Review of a minibinder against a Bacteroidales toprim domain-containing protein

This site poses a mixed chemical problem: strand edges offer backbone groups for hydrogen bonding, while aromatic and aliphatic side chains lie among lysines. A binder has to cover nonpolar surface without leaving polar groups stranded. The target is a toprim domain-containing protein from Bacteroidales, possibly a single domain of it.

Target sequence: QLEYWRTFQLVSTNVAGGYEIRSKLFKGCIPPKDVSLIKPEDTASDVCSVFEGFMDFLSADTLGIGGNGDSLVLNSVANVGKAVKHLDGYGRIDCFLDRDEAGRRTLEALKGHYGGRVCDRSALYDGCKDLNEYLQLTAKKEMNNNLKIKGQ

Starting binder, 68 residues: GLFRYRGEPQEPKLSKSERERAEKAAEEIAKILEENESEDPKEAKRVKKMIEDVWKKYKVNGSNEILQ

Predicted complex (target, then binder):
Amino acid sequence: QLEYWRTFQLVSTNVAGGYEIRSKLFKGCIPPKDVSLIKPEDTASDVCSVFEGFMDFLSADTLGIGGNGDSLVLNSVANVGKAVKHLDGYGRIDCFLDRDEAGRRTLEALKGHYGGRVCDRSALYDGCKDLNEYLQLTAKKEMNNNLKIKGQ
Amino acid sequence: GLFRYRGEPQEPKLSKSERERAEKAAEEIAKILEENESEDPKEAKRVKKMIEDVWKKYKVNGSNEILQ
Repeated sequence: QLEYWRTFQLVSTNVAGGYEIRSKLFKGCIPPKDVSLIKPEDTASDVCSVFEGFMDFLSADTLGIGGNGDSLVLNSVANVGKAVKHLDGYGRIDCFLDRDEAGRRTLEALKGHYGGRVCDRSALYDGCKDLNEYLQLTAKKEMNNNLKIKGQ
Repeated sequence: GLFRYRGEPQEPKLSKSERERAEKAAEEIAKILEENESEDPKEAKRVKKMIEDVWKKYKVNGSNEILQ
């Protein structure tokens, strides 16, 4: 768990059958390029959480954010157009995108398609670029507190 | 550590042969990543080359880039 978010390396499928490859130092894809749709239940969910990358998705899971709803991982902000058809059936779309210009443009594109169903959740990690950075800062604070307690 | 997520594709776009080759390539890449956990940028280039060799082995048209 302690090494989970710093040395994490990822190999995962996307909706088209391609594979997304991620590590801290590089990213790759075995085509086709597409989004990933994660449905933890077989039953319909009214909420979908949208993440830019799998590290953000896994960080949300670690933090207990997003509950049991469905999740869509863009894998790249260039895939936002491909995300649209997968989001049609959700009454609420919770976005956990990067707090940068690309993330803002992606959020606006989704709002253009879905209007008020799109909720920007990035205030949860204000001061950080993304959920993964937020998780790392939280874990660092817990580690420092543990070292301080032992040193007493 | 290595996270693996393998779900059935919801909108498959690969033939059976392409899917089998991609799956074998992905499994070898997962092994490479498990055996080469490093944050050193020079190691990232070496690992990238190993992954490119897997693409050649299984005749898949993969892409890869080093992050800064």

The binder's first strand pairs with target Q9, V11 and T13, and its second with target K27 and C29. Between the strands come a long loop and two helices, the helices lying against target Y19, I21, L25 and F26. All structures and binding changes here are computed predictions, not measurements. Each round edits the incumbent, the best design so far, and is judged against it.

Round 1. F3R replaces a first-strand phenylalanine that rests against target L10 and L58 and shares backbone hydrogen bonds with Q9 and V11. For binding to the target, the edit is predicted to be about neutral, and the incumbent stays. The arginine gives up those contacts and instead touches and hydrogen-bonds to target Y4, while the backbone of binder G1 gains a bond to target T7. The new interactions may offset the lost ones.

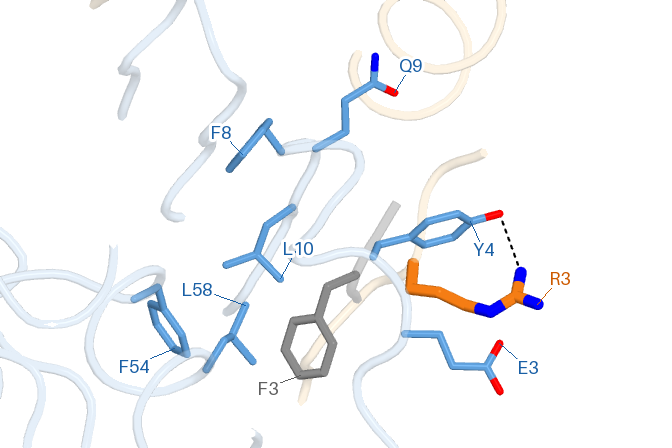
F3R near target Y4, Q9, L10 and L58, with the old side chain in gray, the new one in orange and target residues in blue. Each close-up shows one of several predicted models, with close polar atoms joined by dashes; some don't hold up in repeat predictions, and the text doesn't count them.

Round 2. R4F/I66R changes both binder strands, where R4 only grazes target V11 and I66 only grazes target L25 and F26. Bearing these substitutions, the binder is predicted to bind far more strongly, and it becomes the incumbent. F4 lies against target V11 and Y19, R66 remains marginal, and binder Q10 loses its packing with target V15. Aromatic cover of V11 and Y19 is a plausible explanation, but this round cannot divide the credit between the edits.

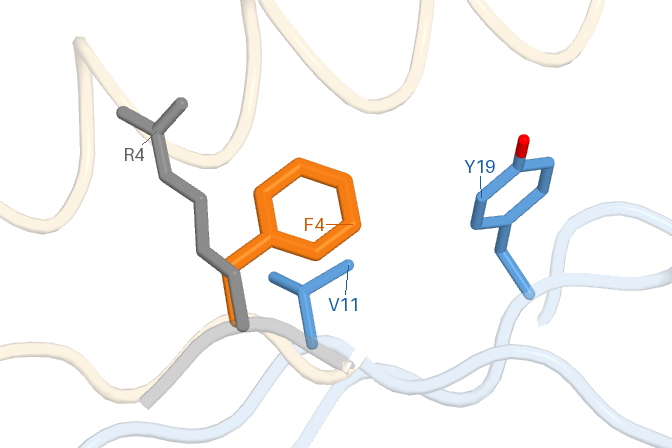
R4F beside target V11 and Y19.

Round 3. S63R alters a second-strand serine whose backbone pairs with target C29. The variant is likely to be a much looser binder than the incumbent and is dropped. The binder shifts on the target, the C29 pairing disappears, and the arginine merely brushes target W5. A long, charged side chain may not fit where the strands meet.

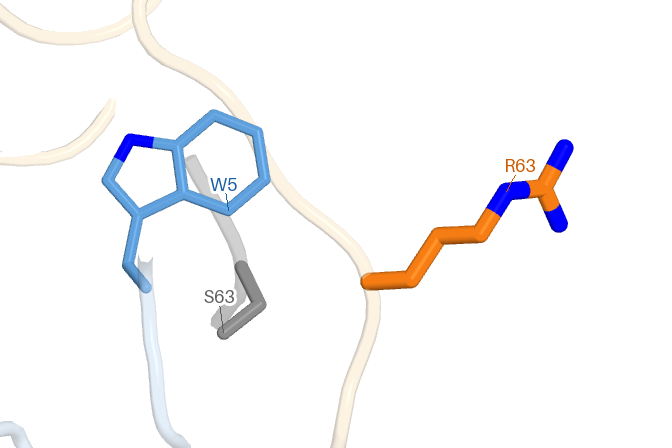
S63R near target W5, with the old binder superimposed on the new pose.

Round 4. A44V enlarges a second-helix alanine that sits against target L25. With A44V, the binder is expected to hold the target much as before, so alanine stays. Valine makes only glancing contact with L25. Elsewhere, binder E23 gains a hydrogen bond to target Y19 and binder F3 loses contact with target L10, changes that may roughly cancel.

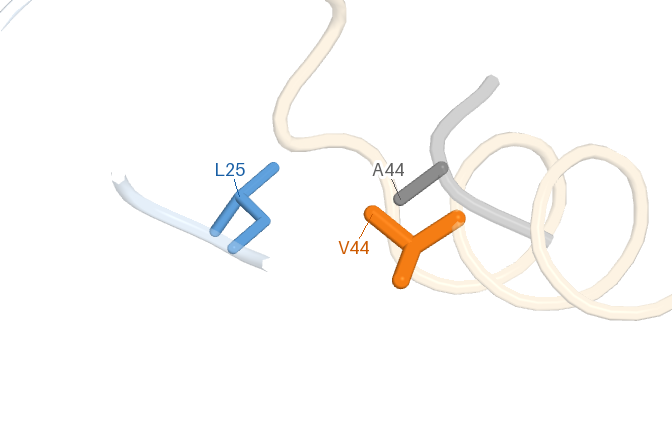
A44V beside target L25.

Round 5. E37Y replaces a loop glutamate that scarcely reaches target Q9. Carrying E37Y, the modelled complex appears far less stable than the incumbent, and the edit is discarded. The variant cannot be placed reliably on the target. So slight an original contact does not explain the loss, though an effect on the binder's own loop is possible.

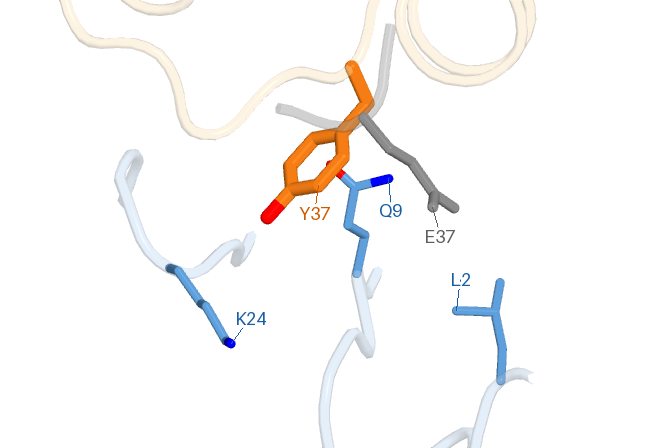
E37Y overlaid on the incumbent's pose, near target L2, Q9 and K24.

Round 6. E65S shortens a second-strand glutamate that pairs its backbone with target K27, lies against that residue and, in the incumbent, forms a salt bridge with target K33. Under E65S, the interface is predicted to become much weaker, so glutamate stays. No dependable binding arrangement emerges. Serine has neither the charge nor the reach of glutamate, and either could matter beside these lysines.

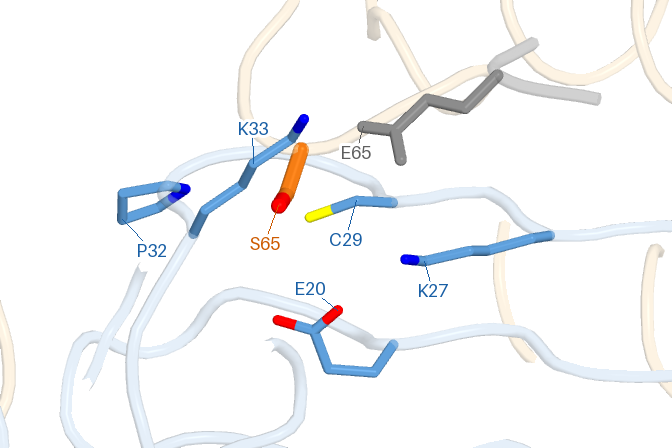
E65S overlaid on the incumbent's pose, near target K27, C29 and K33.

Round 7. E65V puts a branched, nonpolar residue in place of the same partner of target K27 and K33. The edit is computed to be strongly detrimental to binding and is not kept. The binder's placement is again uncertain. Valine generally suits strands, so its failure alongside serine suggests that the position needs glutamate's charge or length more than a good strand former.

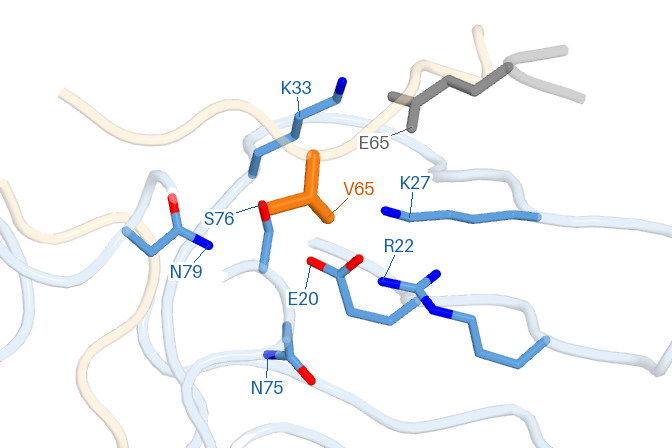
E65V overlaid on the incumbent's pose, near target E20, R22, K27 and K33.

Round 8. K48E reverses the charge of a second-helix residue with no lasting target contact. Bearing K48E, the binder is predicted to bind more strongly, and it becomes the incumbent. The glutamate also lacks a consistent partner, but neighboring binder V47 gains contact with target F26. The benefit may be indirect, through helix positioning or better electrostatics near a lysine-rich part of the target.

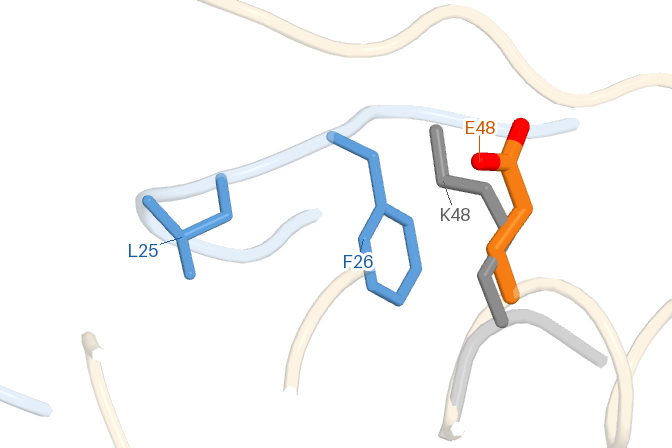
K48E shown with target L25 and F26.

Round 9. P9L/L33H changes a loop proline that rests on target G17 and a first-helix leucine that touches target Q9 and F26, with a backbone hydrogen bond to Q9. This variant is likely to bind far more loosely than the incumbent, and neither edit is kept. Its position is too uncertain for contacts to be read. A more flexible loop, a polar ring beside F26, or both could be responsible.

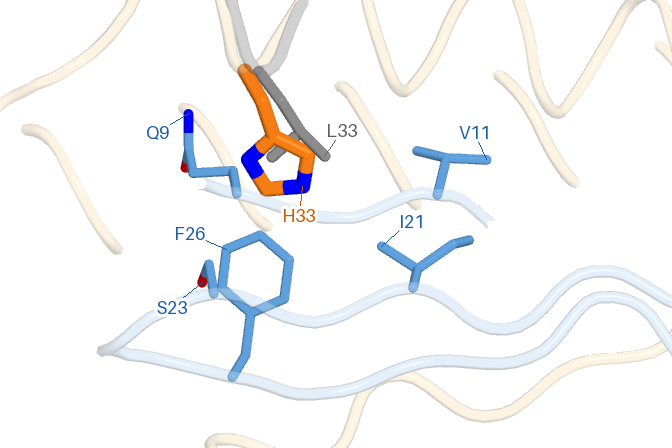
L33H overlaid on the incumbent's pose, near target Q9, I21 and F26.

Round 10. W55F trims a second-helix tryptophan that contacts target I21 and I30. With W55F, the modelled binder may well bind more avidly, and it takes over as incumbent. Phenylalanine keeps only the I30 contact. Binder E23, N64 and L67 gain packing against target Y19, F26 and K27 respectively, while binder A44 leaves target L25. The smaller ring perhaps lets the rest of the binder settle more closely.

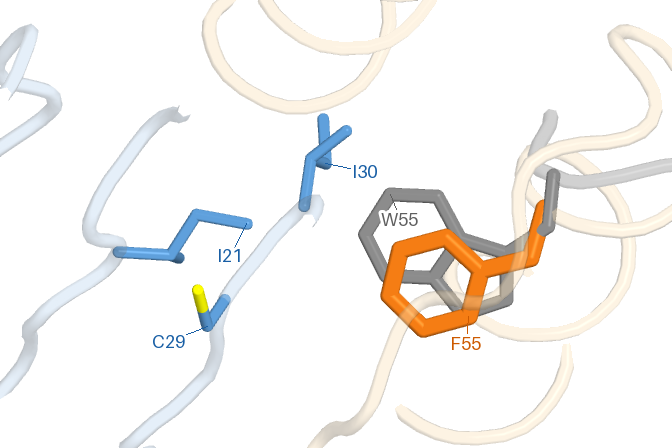
W55F beside target I21, C29 and I30.

Round 11. F4L exchanges the first-strand ring that spans target V11 and Y19 for an aliphatic side chain. Carrying F4L, the predicted complex appears less stable than the incumbent, so phenylalanine remains. Leucine touches V11 but not Y19. Binder E23 also loses Y19, although binder A30 gains V11. Since neither leucine nor the original arginine engages that tyrosine, an aromatic ring reaching it seems to be what this position rewards.

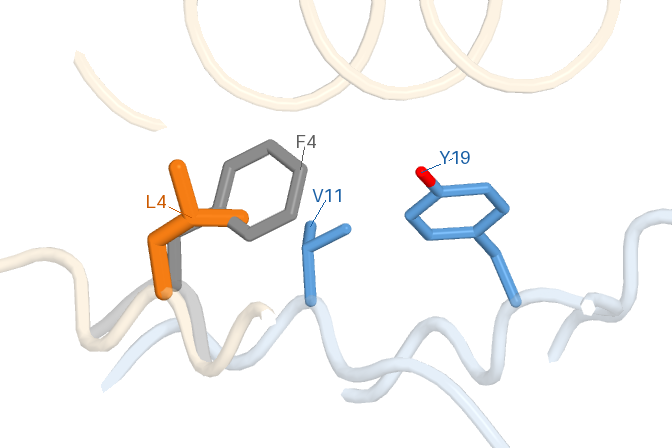
F4L beside target V11 and Y19.

Round 12. G1W adds a large ring to the binder's first residue, whose backbone hydrogen-bonds to that of target Q9. Under G1W, the interface is expected to weaken, and glycine is retained. Tryptophan preserves the bond and adds contact with target T7, but binder L33 comes away from target F26. Contact gained at the chain's end may be worth less than the nonpolar packing it displaces.

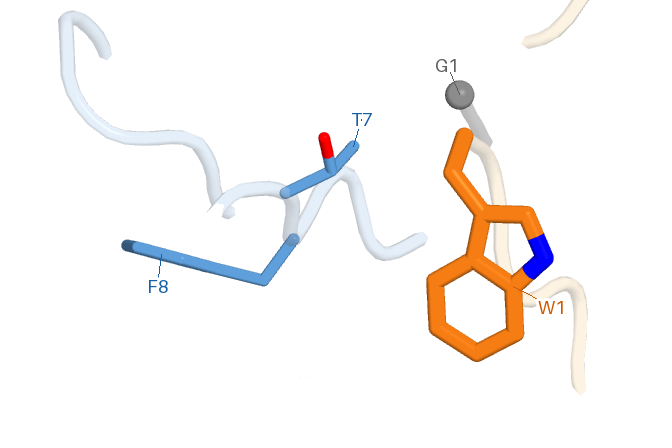
G1W beside target T7 and F8.

Round 13. Y5W/V47Q edits the first strand and second helix. Binder Y5 pairs with the backbone of target V11 and T13 and lies against S12, I38 and F54, while binder V47 touches target F26. The pair is predicted to be roughly neutral for binding and is not carried forward. Both new residues keep those contacts. Binder A44 regains target L25, while binder E23 and L67 lose their packing with target Y19 and K27. Both positions seem tolerant, although opposing effects could be hidden.

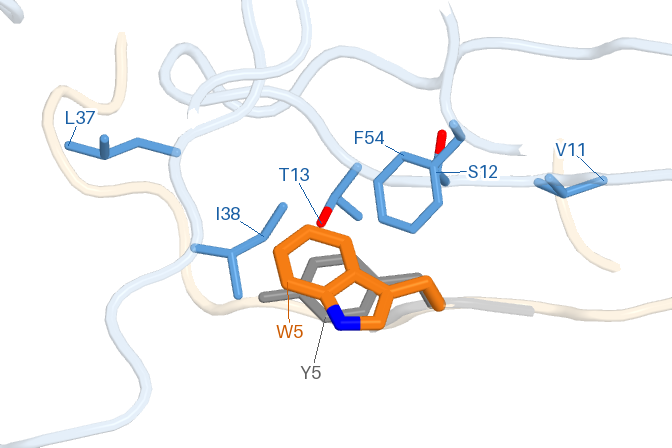
Y5W among target V11, S12, T13, I38 and F54.

Round 14. E39F replaces a loop glutamate that leans on target K24 and forms a salt bridge with it. Bearing E39F, the binder has about the same predicted binding strength, and the incumbent stands. Phenylalanine contacts target L25 instead, apparently trading a charge pair for a nonpolar contact of similar value.

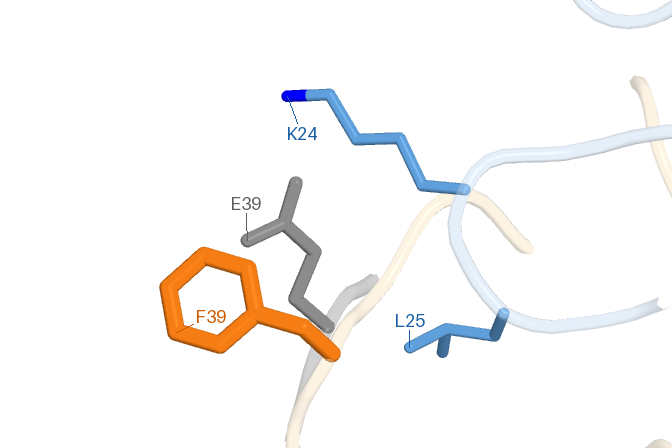
E39F beside target K24 and L25.

Round 15. L2K puts a charge on the first strand, where leucine rests against target Q9. The variant is likely to be a looser binder than the incumbent and is set aside. Lysine hardly reaches Q9, and binder L33 loses its packing there too. New contacts from binder A30 to target V11 and from binder F55 to target I21 do not appear to make up for the reduced cover of Q9.

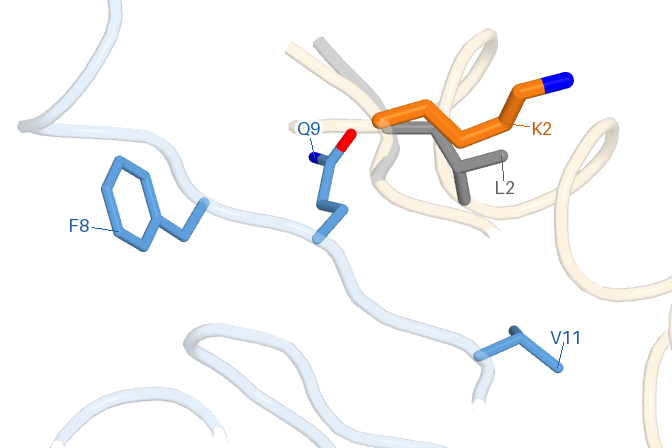
L2K beside target F8, Q9 and V11.

Round 16. A26F/E34H changes the first helix, where A26 sits against target Y19 and E34 just brushes target Q9. With both edits, the binder is expected to bind far less avidly, and neither is kept. The new phenylalanine contacts target V11 and Y19, but binder F4 and E23 both lose Y19, and the histidine finds no regular partner. The added ring may compete for a patch that F4 already occupies, though E34H could also contribute.

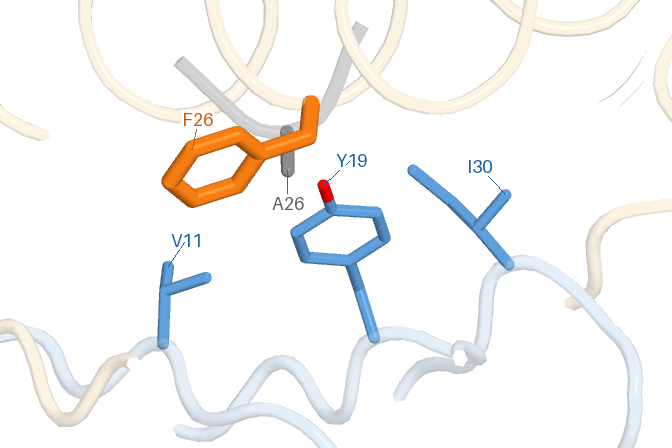
A26F beside target V11, Y19 and I30.

Round 17. P9M replaces the loop proline that rests on target G17. Carrying P9M, the computed complex appears far less stable than the incumbent, so proline stays. Methionine still touches G17, and binder E8 gains contact with target L37. However, binder Q10 loses its hydrogen bond to the L37 backbone, and binder E11 leaves target H86. Proline's rigidity probably positions its neighbors, which would also fit the outcome of P9L/L33H.

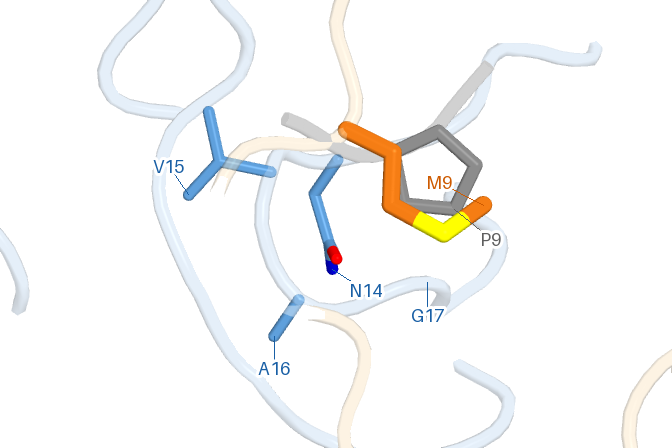
P9M beside target N14, V15, A16 and G17.

The best design overall is the incumbent from round 10, carrying R4F/K48E/W55F/I66R. It is predicted to bind far better than the starting design, and its interface is modelled with confidence.

Final sequence: GLFFYRGEPQEPKLSKSERERAEKAAEEIAKILEENESEDPKEAKRVEKMIEDVFKKYKVNGSNERLQ

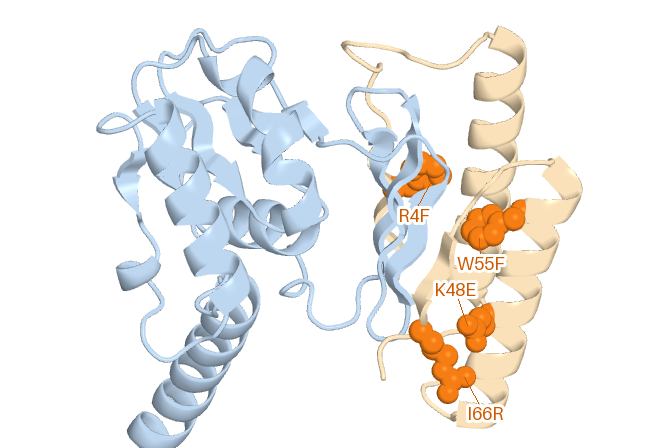
The final complex, with the target in pale blue, the binder in pale orange and side chains that differ from the start as orange spheres.

The predictions favor a binder that pairs with both target strand edges and covers the nonpolar surface between them. Binder residues 1, 3 and 5 supply backbone bonds to target Q9, V11 and T13, and residues 63, 65 and 67 do the same for C29, K27 and L25. At the binder's amino end, the preferred choices are glycine at 1, leucine at 2, phenylalanine at 4 to span target V11 and Y19, and proline at 9. The second strand does best with a small serine at 63 and glutamate at 65, although the latter's salt bridge is absent from the final model.

In the second helix, the predictions prefer phenylalanine to tryptophan at 55, against target I30, and glutamate to lysine at 48. In the final model, binder E48 joins L33, V47, I51, N64, R66 and L67 around target F26. Binder positions 3, 39 and 44, and 5 with 47, accept the edits tried without predicted gain. The changes to avoid are bulk at 1 or 63, lysine at 2, tyrosine at 37, and loss of the ring at 4, the proline at 9 or the glutamate at 65. A large ring at binder position 26 and histidine at 33 or 34 are also suspect, though each is seen only in a paired edit.